User: The target is cofilin from Chytridiomycetes, and the binder is a nanobody. Both chains are numbered sequentially from 1 as shown.
Target sequence: MSSGVGIHDDVIARFEEMKLRHQHAYIVCKVSADGSQIVVDQILSTAESLCLGTEATYAKFVQALPEKEGRYGIMDLKYDIGLEGLRNKLIFISWNPDSGSIRSRMIYASSKAALCQRLDGIHSEVQCTDASDVSFESVFENVAPKGAIPFSKPATPNEE
Starting nanobody: QVQLQESGGGLVAAGGSLRLSCAASGNTSNLYMMGWYRQAPGKERELVASINTGGYATYADSVKGRFTISRDNAKNTVYLAMASLKPEDTAVYYCAARPAYTGGVPQYPPEKNLYWGQGTQVTVSS

Modelled complex:
Amino acid sequence: MSSGVGIHDDVIARFEEMKLRHQHAYIVCKVSADGSQIVVDQILSTAESLCLGTEATYAKFVQALPEKEGRYGIMDLKYDIGLEGLRNKLIFISWNPDSGSIRSRMIYASSKAALCQRLDGIHSEVQCTDASDVSFESVFENVAPKGAIPFSKPATPNEE
Amino acid sequence: QVQLQESGGGLVAAGGSLRLSCAASGNTSNLYMMGWYRQAPGKERELVASINTGGYATYADSVKGRFTISRDNAKNTVYLAMASLKPEDTAVYYCAARPAYTGGVPQYPPEKNLYWGQGTQVTVSS
């Protein structure tokens, strides 16, 4: 059900930068304080993510999620399959914690569909309500293809 | 400018074990993914196992539970421990490696080139 909450142009612009130019590893979105629109909250760059690796990048994403309020995550999830090179998948994560207020839970639940419809190219959507189902293990297993392993940061050059 | 040198192949009876090694030399500072492919006569080359610098590994379904890949980053060496060998495991086994990214600096999209070894024959007799 659509909530009538609008979507700030920055959300779409940052998503297009992620999708088309691979500039962002994740974008965290929130409903504005007045409840009128979805806005960008936090972003992590692809450059920083490649230095961290996938699991550490995801840990930073989770740190950006408030315990008692909803958020949306848009993530360019990176992984390896064999020696075929680094792969990616655009995923949407709905954080709607069970500990959130009734108003918060209702507005994030009802605004999700309108946002997802504007995000052309999202491969997978994941609904998360607690620490267990937003965990890296849970989300990676849910969305990554068979045989995928998280991208690890490259080893420090070895003198010997 | 990376050279990969396999060793450990040979003839073994079904049910037996072998341990393949692959040592990388040259400009090895940016190696990221290492792994093993195999090719039997008349078949396409297939990935057997791969492992990244963080120790995450994957295996082909046909070898899960029987083969173990490991690596020693300090020695730039990857190993394939093969147990419970079957005649269908008979193939030339190739070591392969992918650098992290050009110059060792992570960039997206990643470098696509692979380094290859010369191959080592594994023959499993029935």
């Amino acid at each position: 059900m659509s909530s009538g909450v609008g979507i700030h142009d920055d959300v779409i612009a940052r998503f297009e930068e992620m999708k088309l130019r691979h500039q962002h590893a994740y974008i965290v979105c929130k409903v504005s304080a007045d409840g009128s629109q979805i806005v960008v909250d936090q972003i992590l760059s692809t450059a920083e993510s490649l230095c961290l690796g996938t699991e550490a990048t995801y840990a930073k994403f989770v740190q950006a999620l408030p315990e008692k309020e909803g958020r949306y995550g848009i993530m360019d999830l990176k992984y390896d399959i064999g020696l075929e090179g680094l792969r990616n998948k655009l995923i949407f994560i709905s954080w709607n914690p069970d500990s959130g207020s009734i108003r918060s839970r209702m507005i994030y639940a009802s605004s999700k569909a309108a946002l997802c419809q504007r995000l052309d190219g999202i491969h997978s959507e994941v609904q998360c309500t607690d620490a267990s189902d937003v965990s890296f293990e849970s989300v990676f297993e849910n969305v990554a293809p068979k045989g995928a392993i998280p991208f690890s940061k490259p080893a420090t050059p070895n003198e010997e | 400018q990376v050279q990969l040198q396999e060793s450990g192949g040979g003839l073994v009876a079904a049910g037996g074990s072998l341990r393949l090694s692959c040592a990388a030399s040259g400009n090895t500072s940016n190696l990221y993914m290492m792994g093993w492919y195999r090719q039997a006569p008349g078949k396409e080359r297939e990935l057997v196992a791969s492992i990244n610098t963080g120790g995450y590994a994957t295996y082909a379904d046909s070898v899960k539970g029987r083969f173990t890949i490991s690596r020693d980053n300090a020695k730039n060496t990857v190993y394939l421990a093969m147990a419970s060998l079957k005649p269908e495991d008979t193939a030339v086994y190739y070591c392969a490696a992918r650098p992290a990214y050009t110059g060792g600096v992570p960039q997206y999209p990643p470098e696509k080139n692979l380094y290859w070894g010369q191959g080592t024959q594994v023959t499993v007799s029935s």
Structures and changes in binding alike are computed here, not measured. The starting design is the current lead. What does L114Y do to it?

Model: Leu114 sits late in CDR3, where its side chain packs against the target's Leu83. This mutant is predicted to bind more weakly, so the current lead stays as it is. The model doesn't settle on a trustworthy placement for the mutant, so there are no new contacts to read. One inference is that tyrosine, larger and carrying a polar hydroxyl, suits this greasy spot less well than leucine.

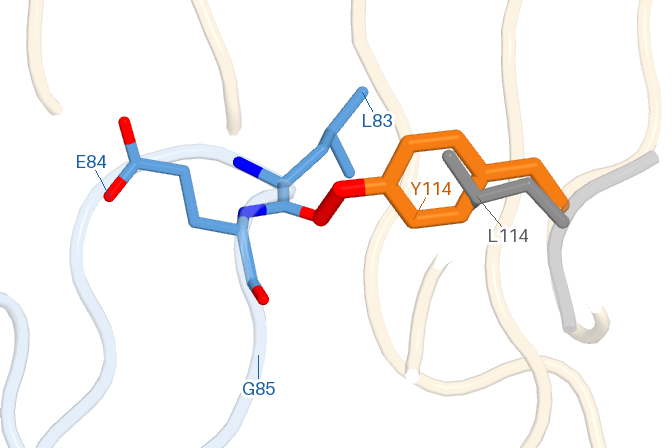
Close-up of L114Y near the target's Leu83, Glu84 and Gly85, with the old side chain in gray, the new one in orange and the target in blue. In every panel, a dashed line is a polar contact in that particular model; the discussion ignores those that don't recur across predictions.

User: Next is S29G + V105W, one swap in CDR1 and one in CDR3. What were those residues doing?

Model: Neither Ser29 nor Val105 has a lasting contact with the target. Together the swaps bring a predicted gain, and the mutant becomes the current lead. Gly29 still touches nothing, while Trp105 now packs on the target's His22, Leu86, Arg87 and Asn88. A broad aromatic side chain probably covers surface that valine was too small to reach. The two swaps were made together, though, so the credit can't be assigned for certain.

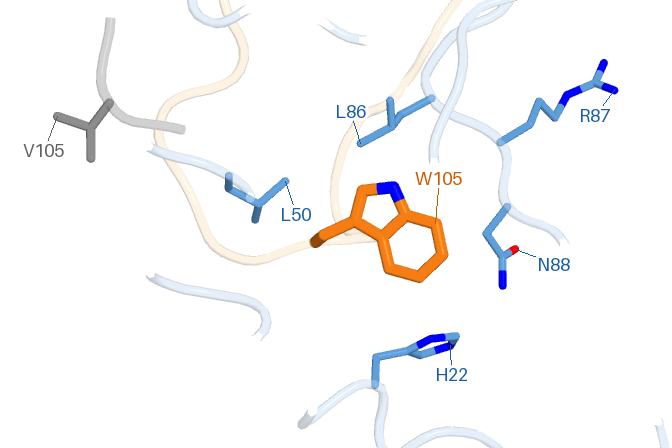
Close-up of V105W, with the old binder laid onto the new pose, beside the target's His22, Leu50, Leu86, Arg87 and Asn88.

User: On that lead, what about G54D + P110K?

Model: Gly54, in CDR2, only grazes the target's Ser152, and Pro110, in CDR3, has no lasting contact. The pair is expected to hurt binding, and the current lead is kept. The predicted pose is too uncertain to show what Asp54 or Lys110 would touch. Both swaps add a charged side chain, which may be unwelcome at one position or both, but this mutant can't say which.

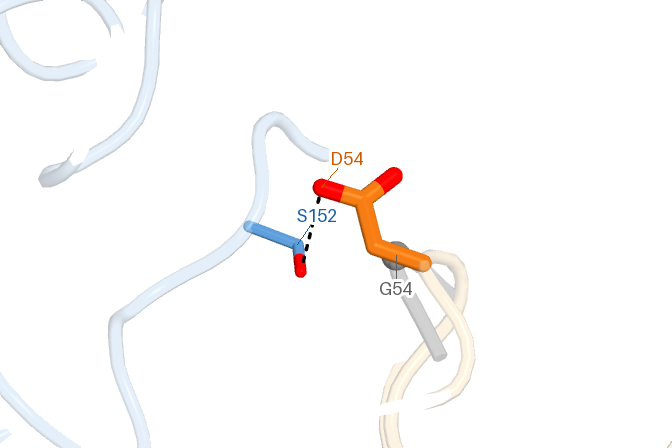
Close-up of G54D near the target's Ser152.

User: Now Y32N, in CDR1. What does the tyrosine hold?

Model: Quite a lot. Tyr32 hydrogen-bonds to the target's Asp80 and to the backbone of Ser152, and it packs on Asp80, Phe151, Ser152 and Pro154. Even so, predicted binding is about unchanged, and the mutant isn't carried forward. Asn32 keeps only the hydrogen bond to the backbone of Ser152. Neighbors shift as well: the binder's Thr53 gains a hydrogen bond to Ser152, and its Thr58 packs on Ile149. Those new contacts may make up for the lost aromatic ring.

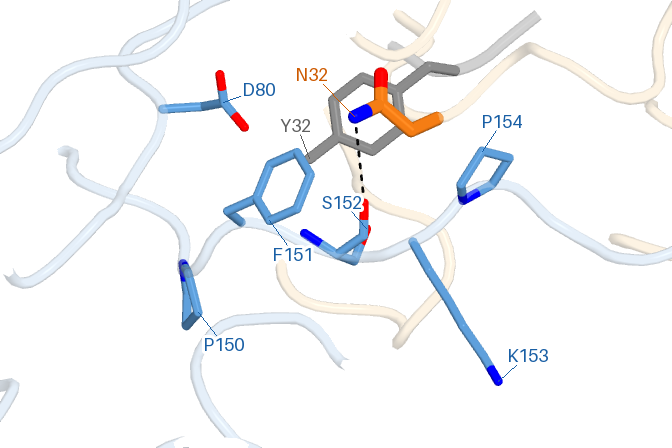
Close-up of Y32N with the target's Asp80, Pro150, Phe151, Ser152, Lys153 and Pro154.

User: So position 32 is still tyrosine. What happens with T53Y, in CDR2?

Model: Thr53 hydrogen-bonds to the backbone of the target's Lys153 and packs on Ala155. The mutant is predicted to bind more tightly and becomes the current lead. Tyr53 gives up the hydrogen bond but packs on both Pro154 and Ala155, and the binder's Tyr56 now also packs on Ser152. The likely benefit is the larger aromatic surface laid against nonpolar residues.

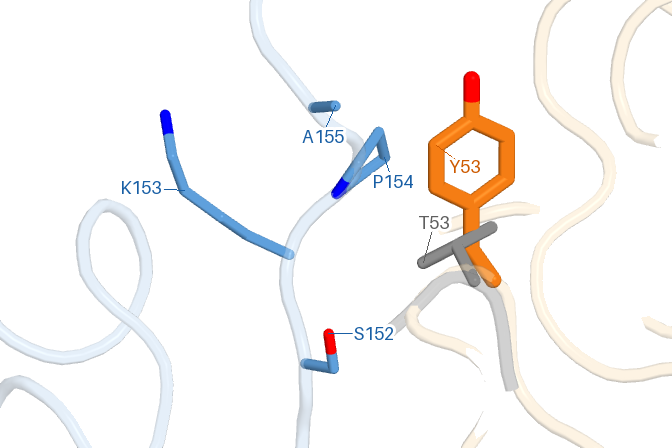
Close-up of T53Y with the target's Ser152, Lys153, Pro154 and Ala155.

User: And T58Y, a little further along CDR2?

Model: Thr58 packs on the target's Gly147. Swapping it gives another predicted gain, and this mutant takes over as the current lead. Tyr58 packs on the same glycine, presumably with more surface. Elsewhere, the binder's Asn52 picks up a hydrogen bond to Asp80. Since position 58 has the same listed partner before and after, the contacts explain the gain only in part.

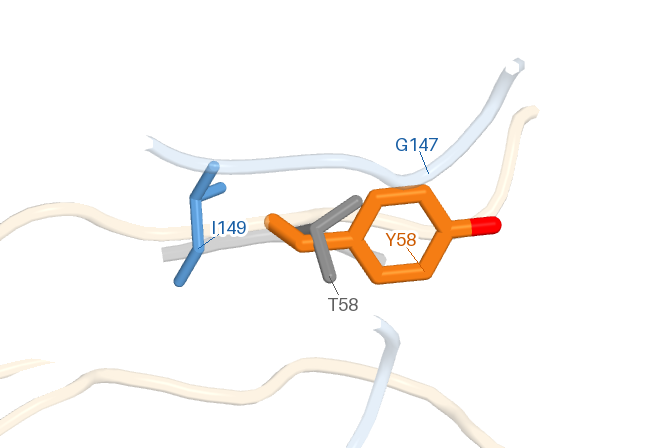
Close-up of T58Y with the target's Gly147 and Ile149.

User: Back in CDR3, consider W105T + Y108G. What is at stake?

Model: Trp105 hydrogen-bonds to the target's His22 and packs on His22, Thr46, Leu86, Arg87 and Asn88, while Tyr108 packs on Gly85 and Leu86. The double swap is predicted to bind more weakly, so both aromatics stay. Thr105 just reaches Leu86, and Gly108 makes only slight contact with Gly85 and Leu86. Losing so much aromatic surface is the probable cause, though the shares of the two positions can't be separated.

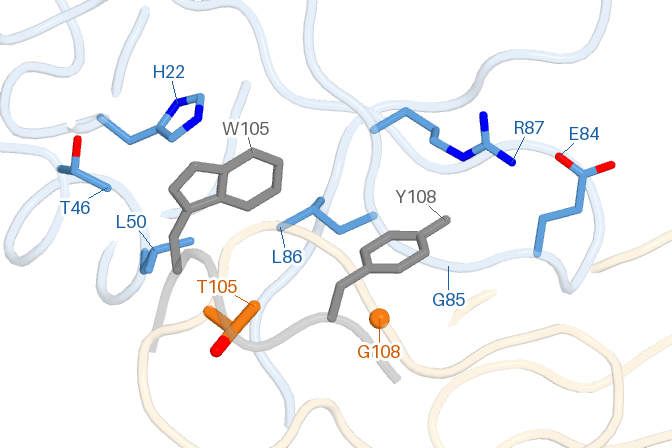
Close-up of W105T + Y108G with the target's His22, Thr46, Leu50, Glu84, Gly85, Leu86 and Arg87.

User: Y32N again, now that positions 53 and 58 are tyrosines?

Model: Here Tyr32 hydrogen-bonds to the target's Asp80 and to the backbone of Ser152, and packs on Asp80 and Phe151. This time the predicted loss is large, and the current lead holds. As before, Asn32 keeps only the bond to the backbone of Ser152. The binder's Arg98 forms a salt bridge with Asp80, but Asn52 loses its hydrogen bond to Asp80 and Trp105 loses its own to His22. Asparagine has no ring to replace the lost packing, and here the neighbors seem not to compensate. Why the two backgrounds differ so much isn't fully clear from the contacts.

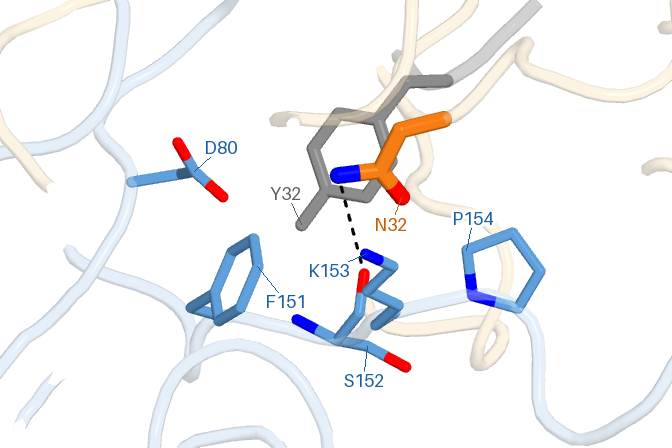
Close-up of Y32N in the later lead, with the target's Asp80, Phe151, Ser152, Lys153 and Pro154.

User: What about N52R, in CDR2?

Model: Asn52 hydrogen-bonds to the target's Asp80 and to the backbone of Pro150, and it packs on Ile149. The swap is expected to hurt badly, and it is dropped. No reliable placement emerges for the mutant, so Arg52's contacts are unknown. A positive charge should not in itself clash with Asp80, so arginine's extra bulk is the likelier problem.

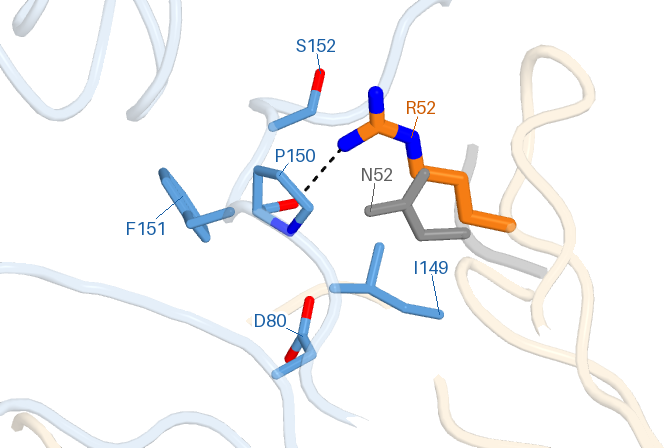
Close-up of N52R with the target's Asp80, Ile149, Pro150, Phe151 and Ser152.

User: Now M33L + Y53A. The second swap removes the tyrosine brought in earlier, doesn't it?

Model: It does. In the current lead, Tyr53 has only slight contact with the target's Ser152, while Met33, in CDR1, packs on Asp80, Leu83 and Ile149. The pair is predicted to bind more tightly, and it becomes the current lead. Leu33 keeps Asp80 and Leu83, and Ala53 still just meets Ser152. Nearby, the binder's Leu47 now packs on Gly82 and Leu83, and Ser50 packs on Leu83. Tyr53 was contributing little contact by this stage, which may be why trimming it is tolerated. Which swap brings the gain is unresolved.

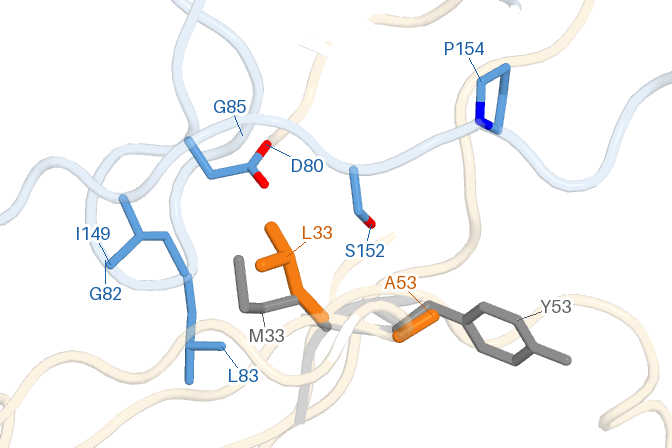
Close-up of M33L + Y53A with the target's Asp80, Gly82, Leu83, Gly85, Ile149, Ser152 and Pro154.

User: Y32H + Y108D comes next. How does each tyrosine sit now?

Model: Tyr32 still bonds to the target's Asp80 and to the backbone of Ser152, and packs on Asp80 and Phe151. Tyr108 no longer has a lasting contact. Together these swaps are expected to help, and the mutant is the new current lead. His32 keeps the hydrogen bond to Asp80 and the packing on Phe151, while Asp108 touches nothing. The binder's Leu33 also reaches Gly85, and Gly54 now pairs backbone to backbone with Ser152. Histidine is smaller than tyrosine but still aromatic and able to hydrogen-bond, which may be why it serves here. The gain still belongs to the pair.

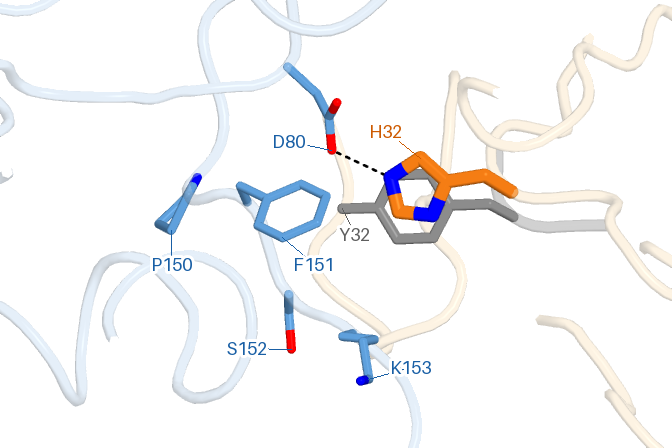
Close-up of Y32H with the target's Asp80, Pro150, Phe151, Ser152 and Lys153.

User: Does N30S + P109Q matter, in CDR1 and CDR3?

Model: Asn30 and Pro109 both lack lasting contacts with the target. The mutant is predicted to bind about equally well, and the current lead isn't replaced. Ser30 and Gln109 make no lasting contacts either. Around them, the binder's Trp105 gains a hydrogen bond to His22, and Pro106 trades His22 for Leu86 and Arg87. With both swaps away from the contact surface, a small effect is unsurprising.

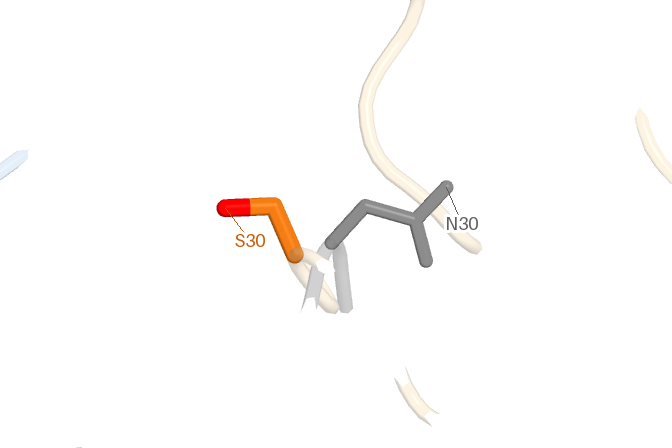
Close-up of N30S, with no target residue near enough to be drawn.

User: T102L is also in CDR3. Does that residue touch cofilin?

Model: Thr102 has no lasting contact with it. Yet the swap brings a large predicted loss, and threonine is retained. The model gives no dependable pose for the mutant, so Leu102 can't be placed against the target. The contacts don't explain this result.

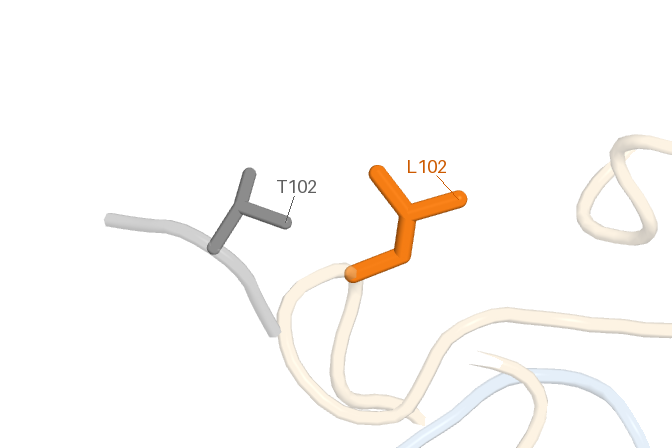
Close-up of T102L, with the mutant laid onto the earlier design's pose and no target residue near enough to be drawn.

User: And P109Q on its own?

Model: Pro109 starts with no lasting contact. Predicted binding again stays level, and the current lead is unchanged. Gln109 makes slight contact with the target's Leu86, apparently too little to count. Since the swap is neutral alone and alongside N30S, N30S probably has little effect too.

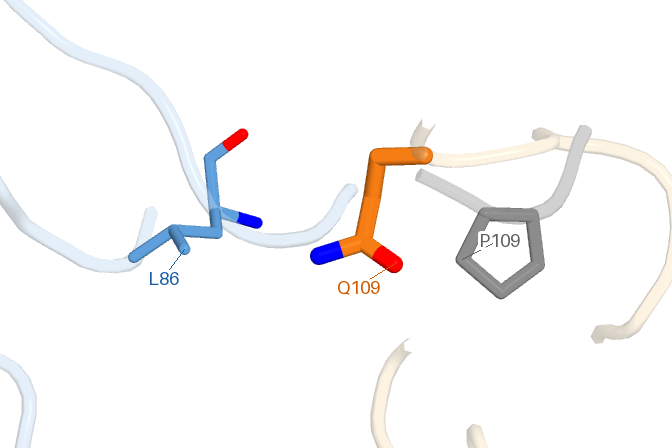
Close-up of P109Q near the target's Leu86.

User: What if L33M + D108Y restores two earlier residues?

Model: Leu33 packs on the target's Asp80, Leu83 and Gly85, and Asp108 touches nothing. The mutant is predicted to bind far more weakly, so Leu33 and Asp108 remain. Met33 keeps Asp80 and Leu83 but loses Gly85, Tyr108 makes no lasting contact, and the binder's Ser50 no longer packs on Gly82. The lost packing fits the direction of the change, but hardly its size, and the two swaps can't be told apart.

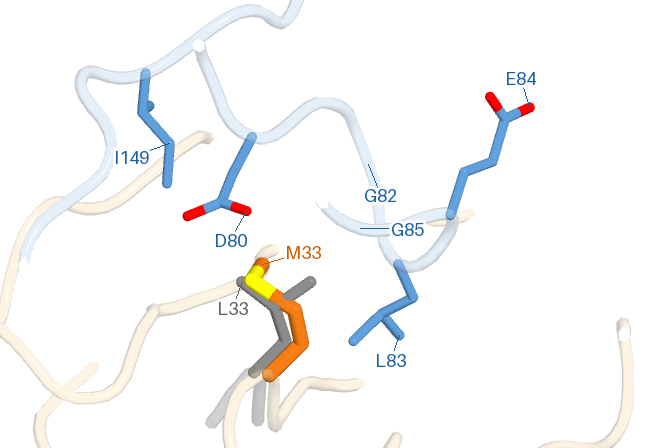
Close-up of L33M with the target's Asp80, Gly82, Leu83, Glu84, Gly85 and Ile149.

User: How about G54I, in CDR2?

Model: Gly54 pairs backbone to backbone with the target's Ser152. The swap is expected to hurt binding severely, and glycine stays. The predicted pose can't be trusted, so Ile54 has no readable contacts. Glycine has almost no side chain, so the bulk of isoleucine probably doesn't fit so close to the target.

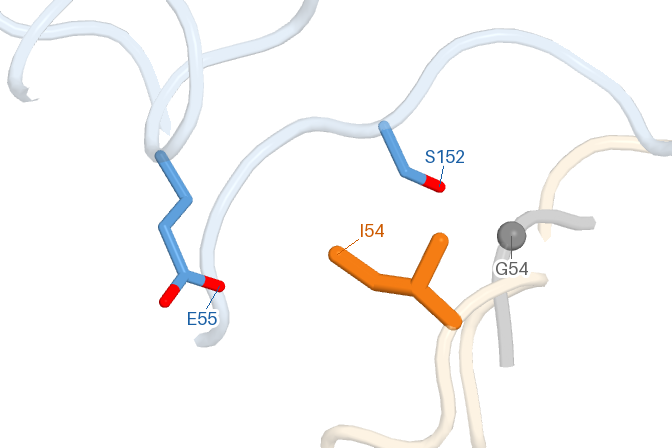
Close-up of G54I with the target's Glu55 and Ser152.

User: Which design is best overall, then?

Model: The one that took on Y32H + Y108D. Relative to the start it carries S29G, Y32H, M33L, T53A, T58Y, V105W and Y108D, and it is predicted to bind far more tightly.
Final design: QVQLQESGGGLVAAGGSLRLSCAASGNTGNLHLMGWYRQAPGKERELVASINAGGYAYYADSVKGRFTISRDNAKNTVYLAMASLKPEDTAVYYCAARPAYTGGWPQDPPEKNLYWGQGTQVTVSS

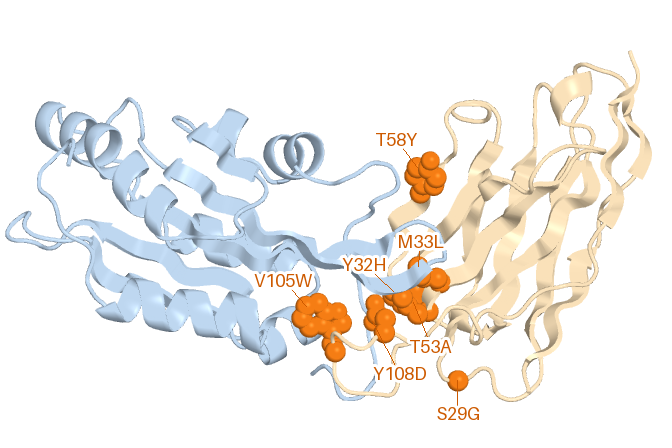
The whole final complex, with the target in pale blue, the binder in pale orange and the side chains that differ from the start as orange spheres.

User: What does this target want from a binder?

Model: The predictions favor a binder that covers cofilin's nonpolar patches and also answers its polar groups.

In CDR1, position 32 wants an aromatic side chain that can hydrogen-bond to Asp80 and pack on Phe151. Tyrosine and histidine both do this; asparagine is neutral in one lead and very costly in a later one. At 33, leucine packs on Asp80, Leu83 and Gly85. It looks better than methionine, though it was only ever tested alongside another swap.

In CDR2, keep Asn52 for Asp80 and the backbone of Pro150, and avoid arginine there. Keep Gly54 small beside Ser152: isoleucine is predicted to be very harmful, and aspartate fails in a pair. Tyrosine at 58, over Gly147, is favored over threonine. Position 53 is more forgiving, since tyrosine helps at one stage and alanine sits in the best design. Tyr56, never varied, bonds to Glu55 and packs on Ile149, Pro150 and Ser152.

In CDR3, a large aromatic at 105 suits the surface around His22, Leu86 and Asn88, though both tests of it were paired. Arg98, also never varied, bonds to the backbone of Leu83 and Glu84. Avoid leucine at 102 and tyrosine at 114, even though neither original residue has a listed contact in the final design. Position 109 accepts proline or glutamine. Asp108 is in the best design, but its own effect is unproven.